# A helical minibinder against a Hyphomicrobiales chitooligosaccharide deacetylase

Target, chitooligosaccharide deacetylase: MGQWKRRLKRIAIGGGLEAAWLANAAGLMKEARGRVVIFTLHHVRPHIAQPFEPNQHLEITPEFLDAALRRLKQSGYRFVPLDAVPSLLADPQDDRLFAAFTLDDGYRNNLVHALPVFERHGAPFTVFITQGFAEGSHSIWWETLALLLGRENSIEFNFGRGRERLALDTPVRKWDAFDRLAEFIHRQDESRAISEVDALARRHGIEPVDITRELVMEPQELRELTASPLASLGAHTISHRALARLPHAEARIEMEISADYLESITGTRPRTIAFPYGTPEAATGREADLAAKLGFAIAVTTQPGFPTASLPTYMPRISLNGFYQKPRHVSALASGIPLKLLGK

Starting minibinder, 90 residues: MSEKERQALIKELKRRFELYYEKAKEALKYIRENGGTEESEDVLFGHFANMMLYYFIAKELVPPEEAKKLRDKVDEFLVLFDKSLEEINQ

This is the structural model for those sequences.
């Protein structure tokens, strides 16, 4: 039954995207379009259907990425590096359309599958790297949970009121467990909560950092990626924690040291950063000010929108969501109309 | 688009919204009384998809007071949907 509510929500959002596409095709609401758009991606890989896919929204296919780039080019978009965005925004007389592409978390499939597609289109892109993922020292909790809950028929976990047994014998129950564990991570000390989830996974014979090492690029692969003149790296903190929930000094360390780390690997200090989770609860004006003081030219969130010249260290992005992989959905998103139809 | 054409479009969008709002409620009632099947669920979600499509377009073309009336009906359907899920799960 929780699956019906998710299905209802996906259909409602899909309806908004179809309405936005129709309005755009009819020439309505032209004022909604931003002249610069920054896209957010995560996984780019061939889809392999699984019984339990809690992270499907984070995954697009290489074929869809190719179709999206073709559609944007046909619509008159010029593809630019993320670093160029502040200069483009500073010139209000330039009425041309620009798109920048960004990918979060440093997945190896960005090198294997996304890079060849971007190269075919001459499209610059930025990959935001979490130091702890690239080092293979930190788990990716949503990837750990996808494997654990997909594989198991039950788990035992202490949410704070003693051990609780969760049955996982149906997709609905797997989804409910995923949501409860995600909430546990977001409500508690994030490091401690992730450590407890990692311990759960280990009790079931899953080593969380092995998942990380399988999924994300290591330092030598980061050098390989940046051998392409189209690819740039940006910082994504050390530990991928919600920075707004950390003391100021700790948030500063997370941002600054992860930039130092990337410089040590590639010889180039990143000028860009993406805030983990990117929601208002996870990254606030404090983080935007920190990014500016630390010398980042650009900091991005996951809030839907178009960037402006006034907030270079708190720029919104548009997600290419894995549930909506039609070329017309890209046109709809770029039009800005979904923000008006679905927003607020 | 002329103002005459715009008003005709608004009238048709509102008519279609009302149609699929009623069809979605009927489909949900059928499932409540008879249980769900793959076919009856597809009918429900198909009507809901059309209801939402016409809502999203119409709400941008009508005055704010009329847009609120459309949103109130969407919210009413969502409340009914939640209650129907509770009954089915009993």
């Amino acid at each position: 039954m929780g699956q019906w509510k998710r299905r209802l929500k996906r259909i409602a959002i899909g309806g908004g995207l179809e309405a936005a596409w129709l309005a755009n095709a009819a020439g309505l609401m032209k004022e909604a379009r931003g002249r610069v758009v920054i896209f957010t991606l995560h996984h780019v890989r061939p889809h392999i259907a699984q019984p339990f896919e809690p992270n499907q929204h984070l995954e697009i296919t290489p074929e869809f990425l190719d179709a999206a780039l073709r559609r944007l080019k046909q619509s008159g978009y010029r593809f630019v590096p993320l670093d160029a965005v502040p200069s483009l925004l500073a010139d209000p007389q330039d009425d041309r359309l620009f798109a920048a592409f960004t990918l979060d978390d440093g997945y190896r499939n960005n090198l294997v599958h996304a890079l060849p597609v971007f190269e075919r289109h001459g499209a610059p892109f930025t990959v935001f790297i979490t130091q702890g993922f690239a080092e293979g020292s930190h788990s990716i909790w949503w990837e750990t949970l996808a494997l654990l809950l997909g594989r198991e028929n039950s788990i035992e976990f202490n949410f704070g009121r003693g051990r609780e047994r969760l049955a996982l014998d149906t997709p609905v129950r797997k989804w409910d467990a995923f949501d409860r564990l995600a909430e546990f991570i977001h409500r508690q000390d994030e490091s401690r909560a992730i450590s407890e989830v990692d311990a759960l996974a280990r009790r079931h014979g899953i080593e969380p950092v092995d998942i990380t090492r399988e999924l994300v690029m290591e330092p030598q692969e980061l050098r390989e990626l940046t051998a392409s003149p189209l690819a740039s790296l940006g910082a994504h903190t050390i530990s991928h924690r919600a920075l707004a929930r950390l003391p100021h000094a700790e948030a500063r360390i997370e941002m600054e040291i992860s930039a130092d780390y990337l410089e040590s690997i590639t010889g180039t200090r990143p000028r860009t950063i993406a805030f983990p989770y990117g929601t208002p609860e996870a990254a606030t004006g404090r983080e935007a000010d920190l990014a500016a003081k630390l010398g980042f030219a650009i900091a991005v969130t996951t809030q839907p929108g178009f960037p402006t010249a006034s907030l270079p260290t708190y720029m919104p992005r548009i997600s290419l969501n894995g549930f909506y992989q039609k070329p017309r959905h890209v046109s709809a998103l770029a039009s800005g109309i979904p923000l008006k139809l679905l927003g607020k | 688009m002329s103002e005459k054409e715009r008003q005709a479009l608004i009238k048709e969008l509102k008519r279609r919204f009302e149609l699929y709002y009623e069809k979605a409620k009927e489909a949900l009632k059928y499932i409540r009384e008879n249980g769900g099947t793959e076919e009856s669920e597809d009918v429900l979600f198909g009507h809901f998809a059309n209801m939402m499509l016409y809502y999203f377009i119409a709400k941008e073309l009508v005055p704010p007071e009329e847009a609120k009336k459309l949103r109130d009906k969407v919210d009413e359907f969502l409340v009914l949907f939640d209650k129907s899920l509770e009954e089915i799960n009993q």

The site consisted of the target's N-terminal helix and a patch near its C-terminus around L341 and L342. Along that helix, the large side chains of W4, R7, L8 and I11 gave way to a flatter stretch formed by A12, G14, G15, G16 and A19. The binder laid its second helix along this surface, with E41 and D42 forming salt bridges to target R7 at one end, and F56, K59 and E60 meeting target L341 at the other. Binder I31 from the first helix and F81 and L85 from the third gathered around target W4.

All structures and shifts in binding described here were predicted by computer, and none was measured experimentally. Each variant was built on and compared with the best design so far, called the reference.

## The second helix and the scaffold behind it

M52->W lowered predicted affinity. In the reference, M52 on the binder's second helix rested against target A12. The variant could not be placed on the target reliably, so its contacts were unknown. A rigid indole may have been too bulky for a space that suited a flexible methionine.

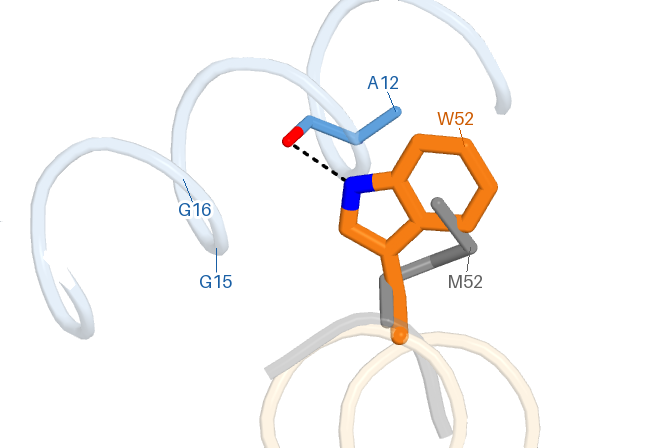
M52->W near target A12, G15 and G16, with the old side chain in gray, the new one in orange and target residues in blue. Each close-up shows one of several predicted models, with close polar atoms joined by dashes; the text goes by what most predictions agree on, which may be fewer bonds.

Predicted affinity also fell with F45->R. Binder F45, earlier in the same helix, had lain among target W4, R7, L8 and I11, whereas the arginine variant had no dependable binding mode. The change probably removed a hydrophobic anchor while bringing a positive charge close to target R7.

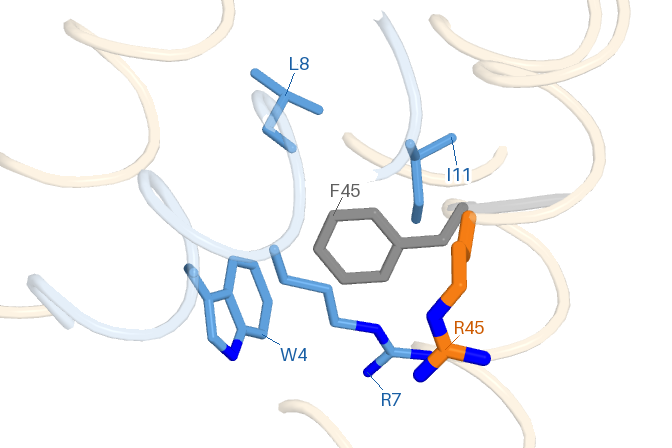
F45->R, laid onto the earlier design's pose, with target W4, R7, L8 and I11.

F45->L gave lower predicted affinity as well, and its position on the target was uncertain. Leucine kept the position nonpolar, which suggested that the patch around target W4 and L8 also needed the size or flat face of the ring.

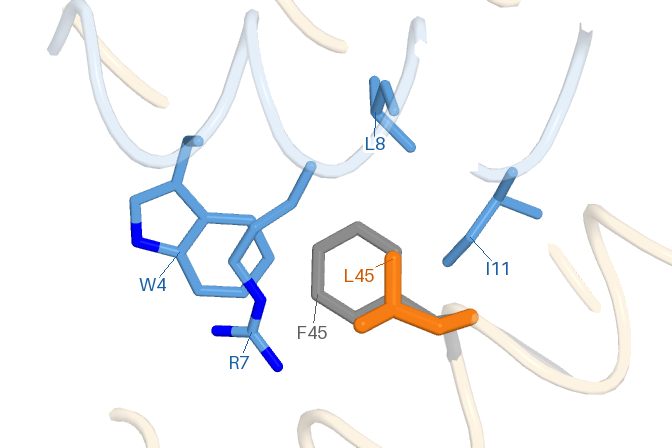
F45->L among target W4, R7, L8 and I11.

L19->K left predicted affinity about the same and was not kept. Neither side chain at this position in the binder's first helix made a lasting contact with the target, consistent with the indifference to a new charge.

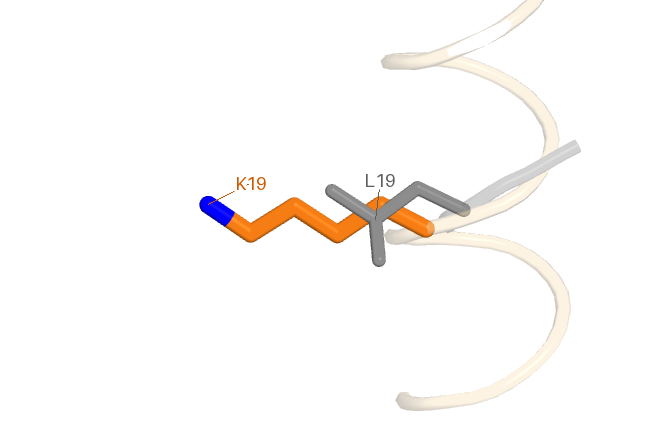
L19->K, with no target residue close enough to be drawn.

With F45->N, predicted affinity was lower. No trustworthy complex emerged, and a small polar amide was presumably a poor partner for target W4, L8 and I11. Charged, aliphatic and polar replacements had thus all fallen short of phenylalanine.

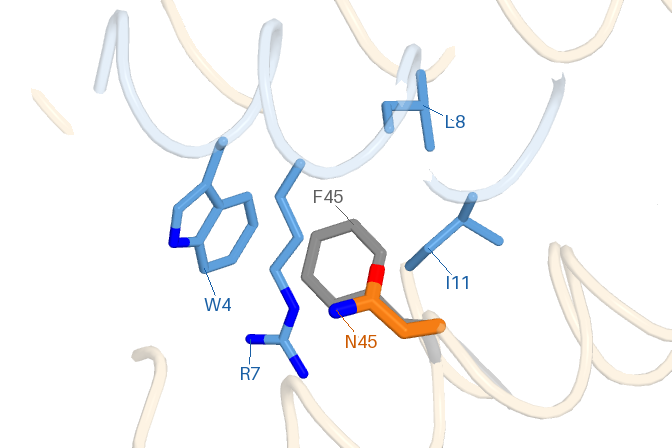
F45->N, laid onto the earlier design's pose, with target W4, R7, L8 and I11.

E60->D, at the far end of the second helix, reduced predicted affinity. The glutamate had leaned on target L341, while the aspartate variant's placement was unresolved. Since the charge was conserved, the shorter reach or aspartate's weaker preference for helices may have been responsible.

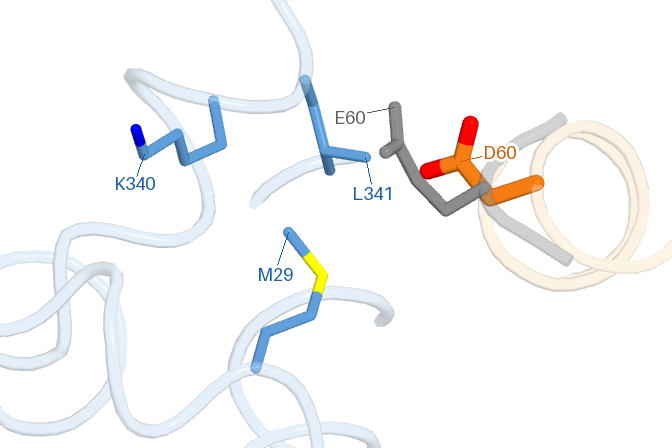
E60->D near target M29, K340 and L341.

## Opposite the target's glycines

A49->Q raised predicted affinity greatly and became the reference. The alanine, midway along the binder's second helix, had only grazed target I11. Glutamine lay against I11, G14 and G15, and binder L53 gained a contact with target L22. Glycines leave a shallow hollow on a helix, and the longer side chain appeared to fill it, with an amide compatible with the exposed backbone.

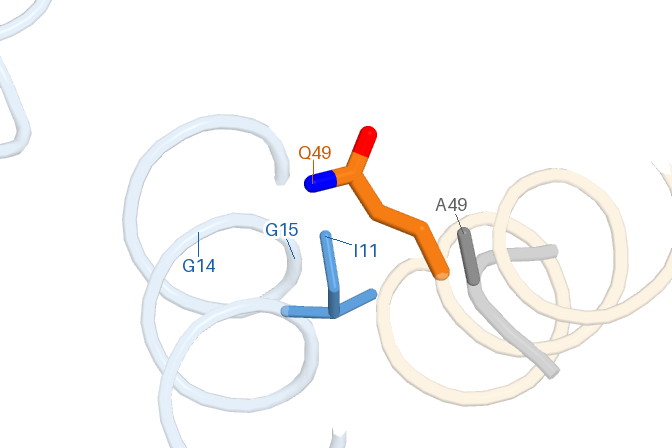
A49->Q beside target I11, G14 and G15.

Q49->I made predicted affinity far lower. The defined fit against target I11, G14 and G15 gave way to an uncertain complex. Isoleucine is shorter than glutamine and branches next to the backbone, so together with alanine it suggested that reach and shape mattered more here than hydrophobicity.

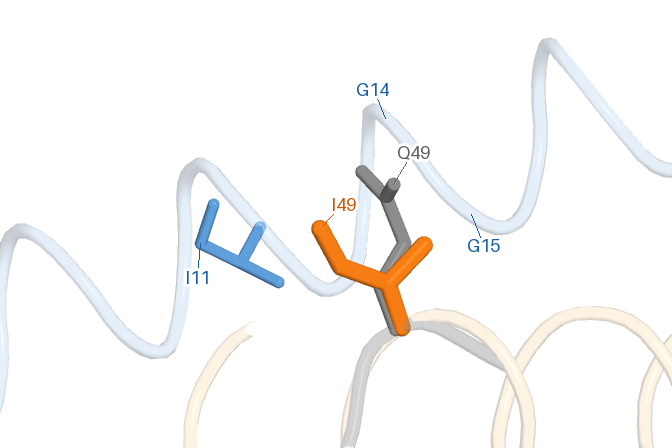
Q49->I, laid onto the earlier design's pose, with target I11, G14 and G15.

## The two ends of the interface

Predicted affinity dropped sharply with K59->W. Binder K59, late in the second helix, had made a hydrogen bond to the backbone of target L341, and the variant yielded no reliable arrangement. Tryptophan likely could not present a donor where the flexible lysine had placed its amine.

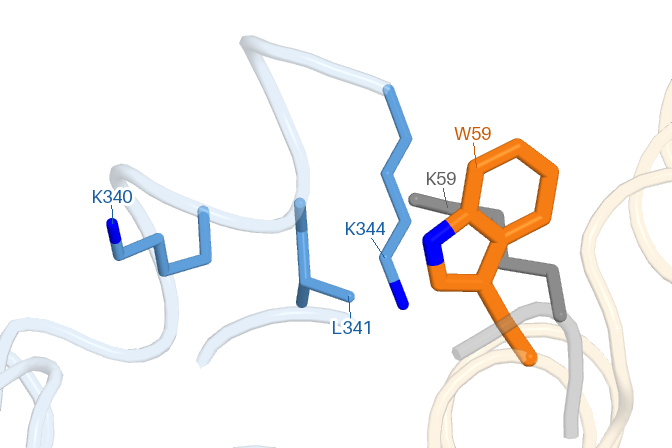
K59->W near target K340, L341 and K344.

L44->I also gave a much lower predicted affinity. In the reference, this second-helix leucine touched target W4; with isoleucine, the docking was too uncertain to interpret. The two are isomers, so moving the branch toward the backbone may have disturbed either the helix or its fit around the indole.

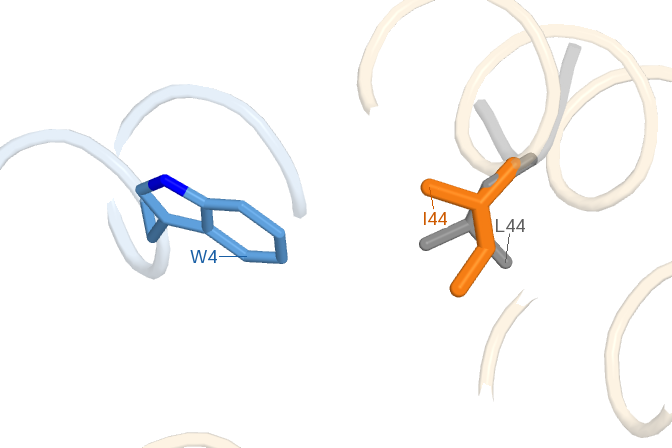
L44->I beside target W4.

E60->Y lowered predicted affinity. Glutamate had contacted target M29 and L341. Tyrosine retained L341 and added a hydrogen bond to the backbone of target K340, but it no longer met M29, and binder Q49 lost touch with target G15. The new bond apparently did not make up for the altered packing.

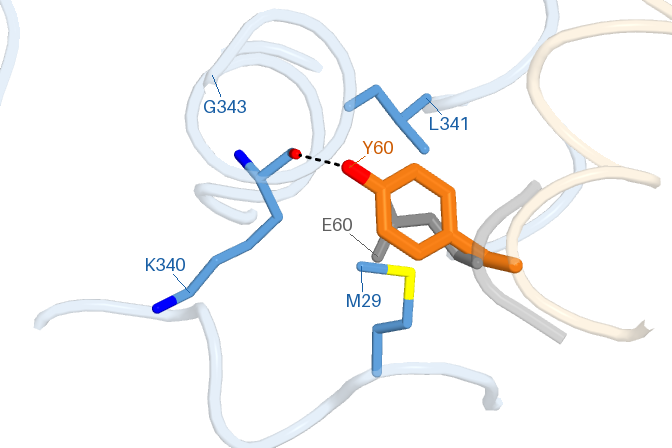
E60->Y with target M29, K340, L341 and G343.

Predicted affinity was higher with G36->P, which joined Q49 in the reference. The glycine, in the loop between the binder's first two helices, had no persistent target contact. Proline settled against target W4, and binder E60 picked up a contact with target K340. The ring may have helped both by covering the indole and by stiffening the loop.

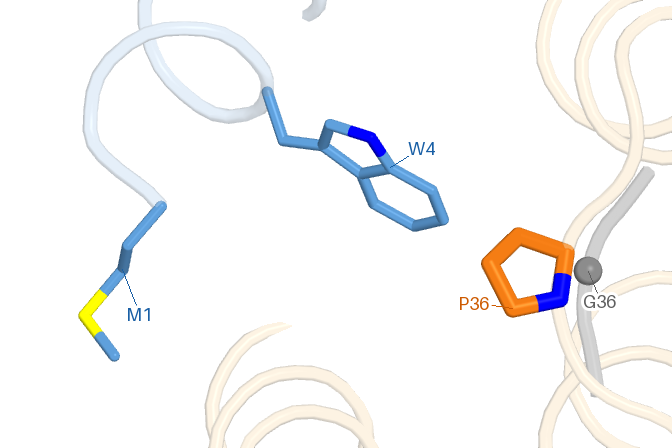
G36->P near target M1 and W4.

## Along the target helix from L8 to L22

F48->L caused a large fall in predicted affinity. Binder F48, in the second helix, had covered target L8, I11 and A12, but leucine only brushed L8 and I11. Binder Q49 lost target G14 and G15, and binder M52 lost target A12, although binder L28 and E41 made new interactions with target W4. The middle of the interface seemed to have loosened.

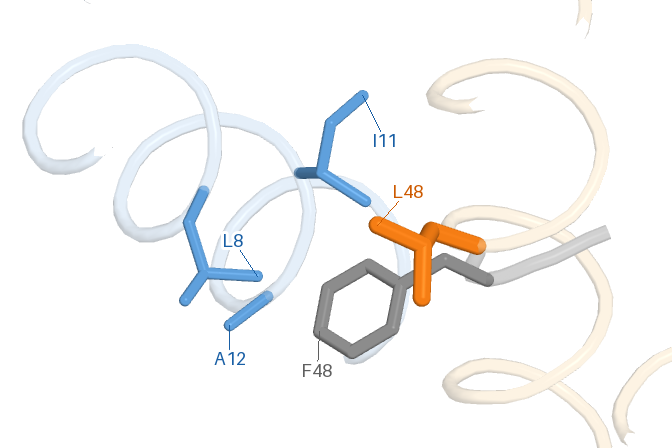
F48->L opposite target L8, I11 and A12.

I57->L increased predicted affinity and was carried forward with P36 and Q49. Both side chains at this second-helix position met target A19, so the contacts did not explain the gain. Leucine's greater preference for helices was one possible cause.

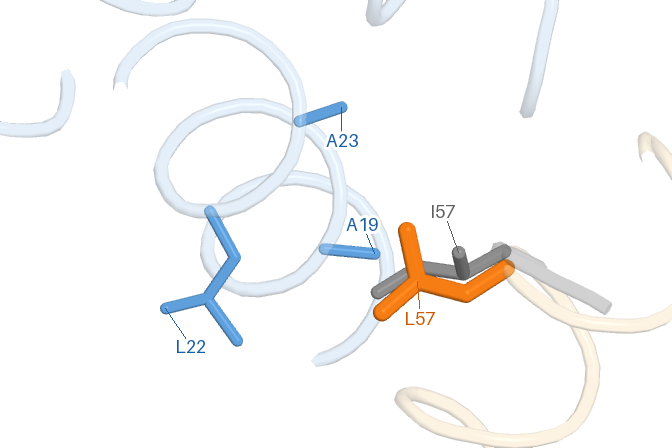
I57->L near target A19, L22 and A23.

L53->A made little difference to predicted affinity, and the reference kept its leucine. That second-helix side chain had spanned target G15, E18, A19 and L22, while alanine reached only G15. Despite its broad contact, it seemed to contribute little net benefit.

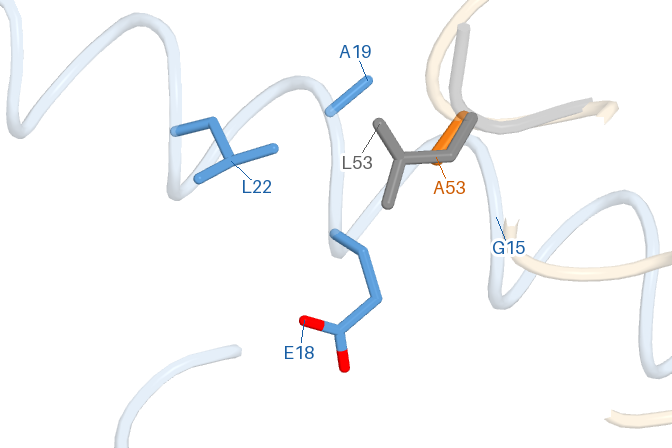
L53->A with target G15, E18, A19 and L22.

Predicted affinity stayed about level with F48->I, which was not adopted. Isoleucine held target L8 and I11 but gave up A12. Target W4 gained packing from binder L28 and a hydrogen bond from binder E41 while losing binder P36, and binder L57 reached target L22. Unlike leucine at this position, isoleucine preserved the contacts of binder Q49 and M52, which may explain why it was tolerated.

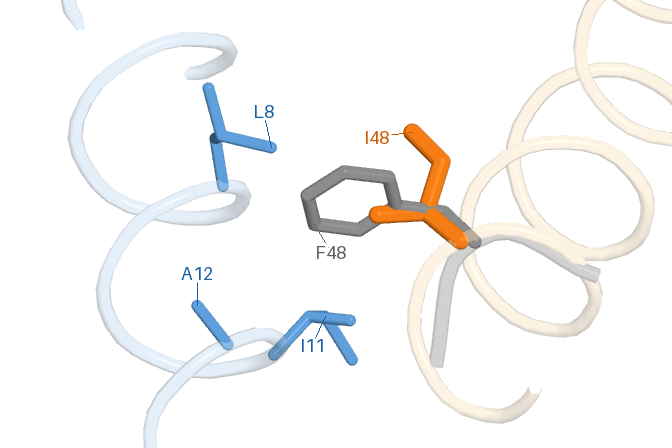
F48->I opposite target L8, I11 and A12.

F48->W left predicted affinity far below the reference. Tryptophan touched target L8 and I11 and lost A12, just as the tolerated isoleucine had, so these contacts alone did not account for the drop. The larger ring may have fitted poorly between the helices.

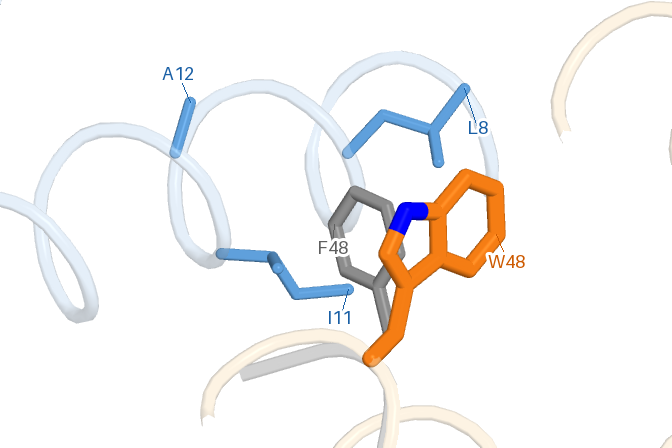
F48->W opposite target L8, I11 and A12.

## The whole interface

The best design was G36->P/A49->Q/I57->L, with a confidently modelled interface and far higher predicted affinity than the start.

Final sequence: MSEKERQALIKELKRRFELYYEKAKEALKYIRENGPTEESEDVLFGHFQNMMLYYFLAKELVPPEEAKKLRDKVDEFLVLFDKSLEEINQ

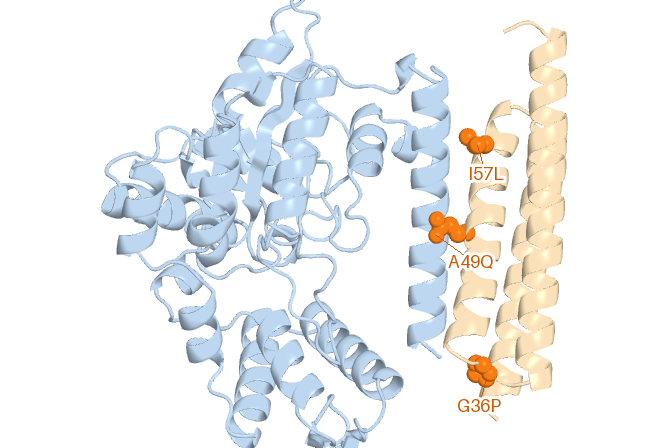
The final complex, with the target in pale blue, the binder in pale orange and binder P36, Q49 and L57 as orange spheres.

The predictions favored a binder helix that matched the contours of the target's N-terminal helix. Around target W4, R7, L8 and I11, they preferred phenylalanine at binder position 45, leucine at 44 and a loop proline at 36. Binder position 48 accepted phenylalanine or isoleucine, but neither leucine nor tryptophan. Opposite the target's small residues, they favored long, flexible side chains, above all Q49 and also M52, with leucine at 57 and either leucine or alanine at 53. Beside target L341, they favored binder K59 with its backbone hydrogen bond, and glutamate over aspartate or tyrosine at 60.

The changes predicted to weaken binding included tryptophan at binder positions 48, 52 and 59, every tested replacement of F45, and isoleucine at 44 or 49. Leucine and isoleucine were not interchangeable on this surface: the predictions preferred leucine at 44 and 57, and isoleucine at 48.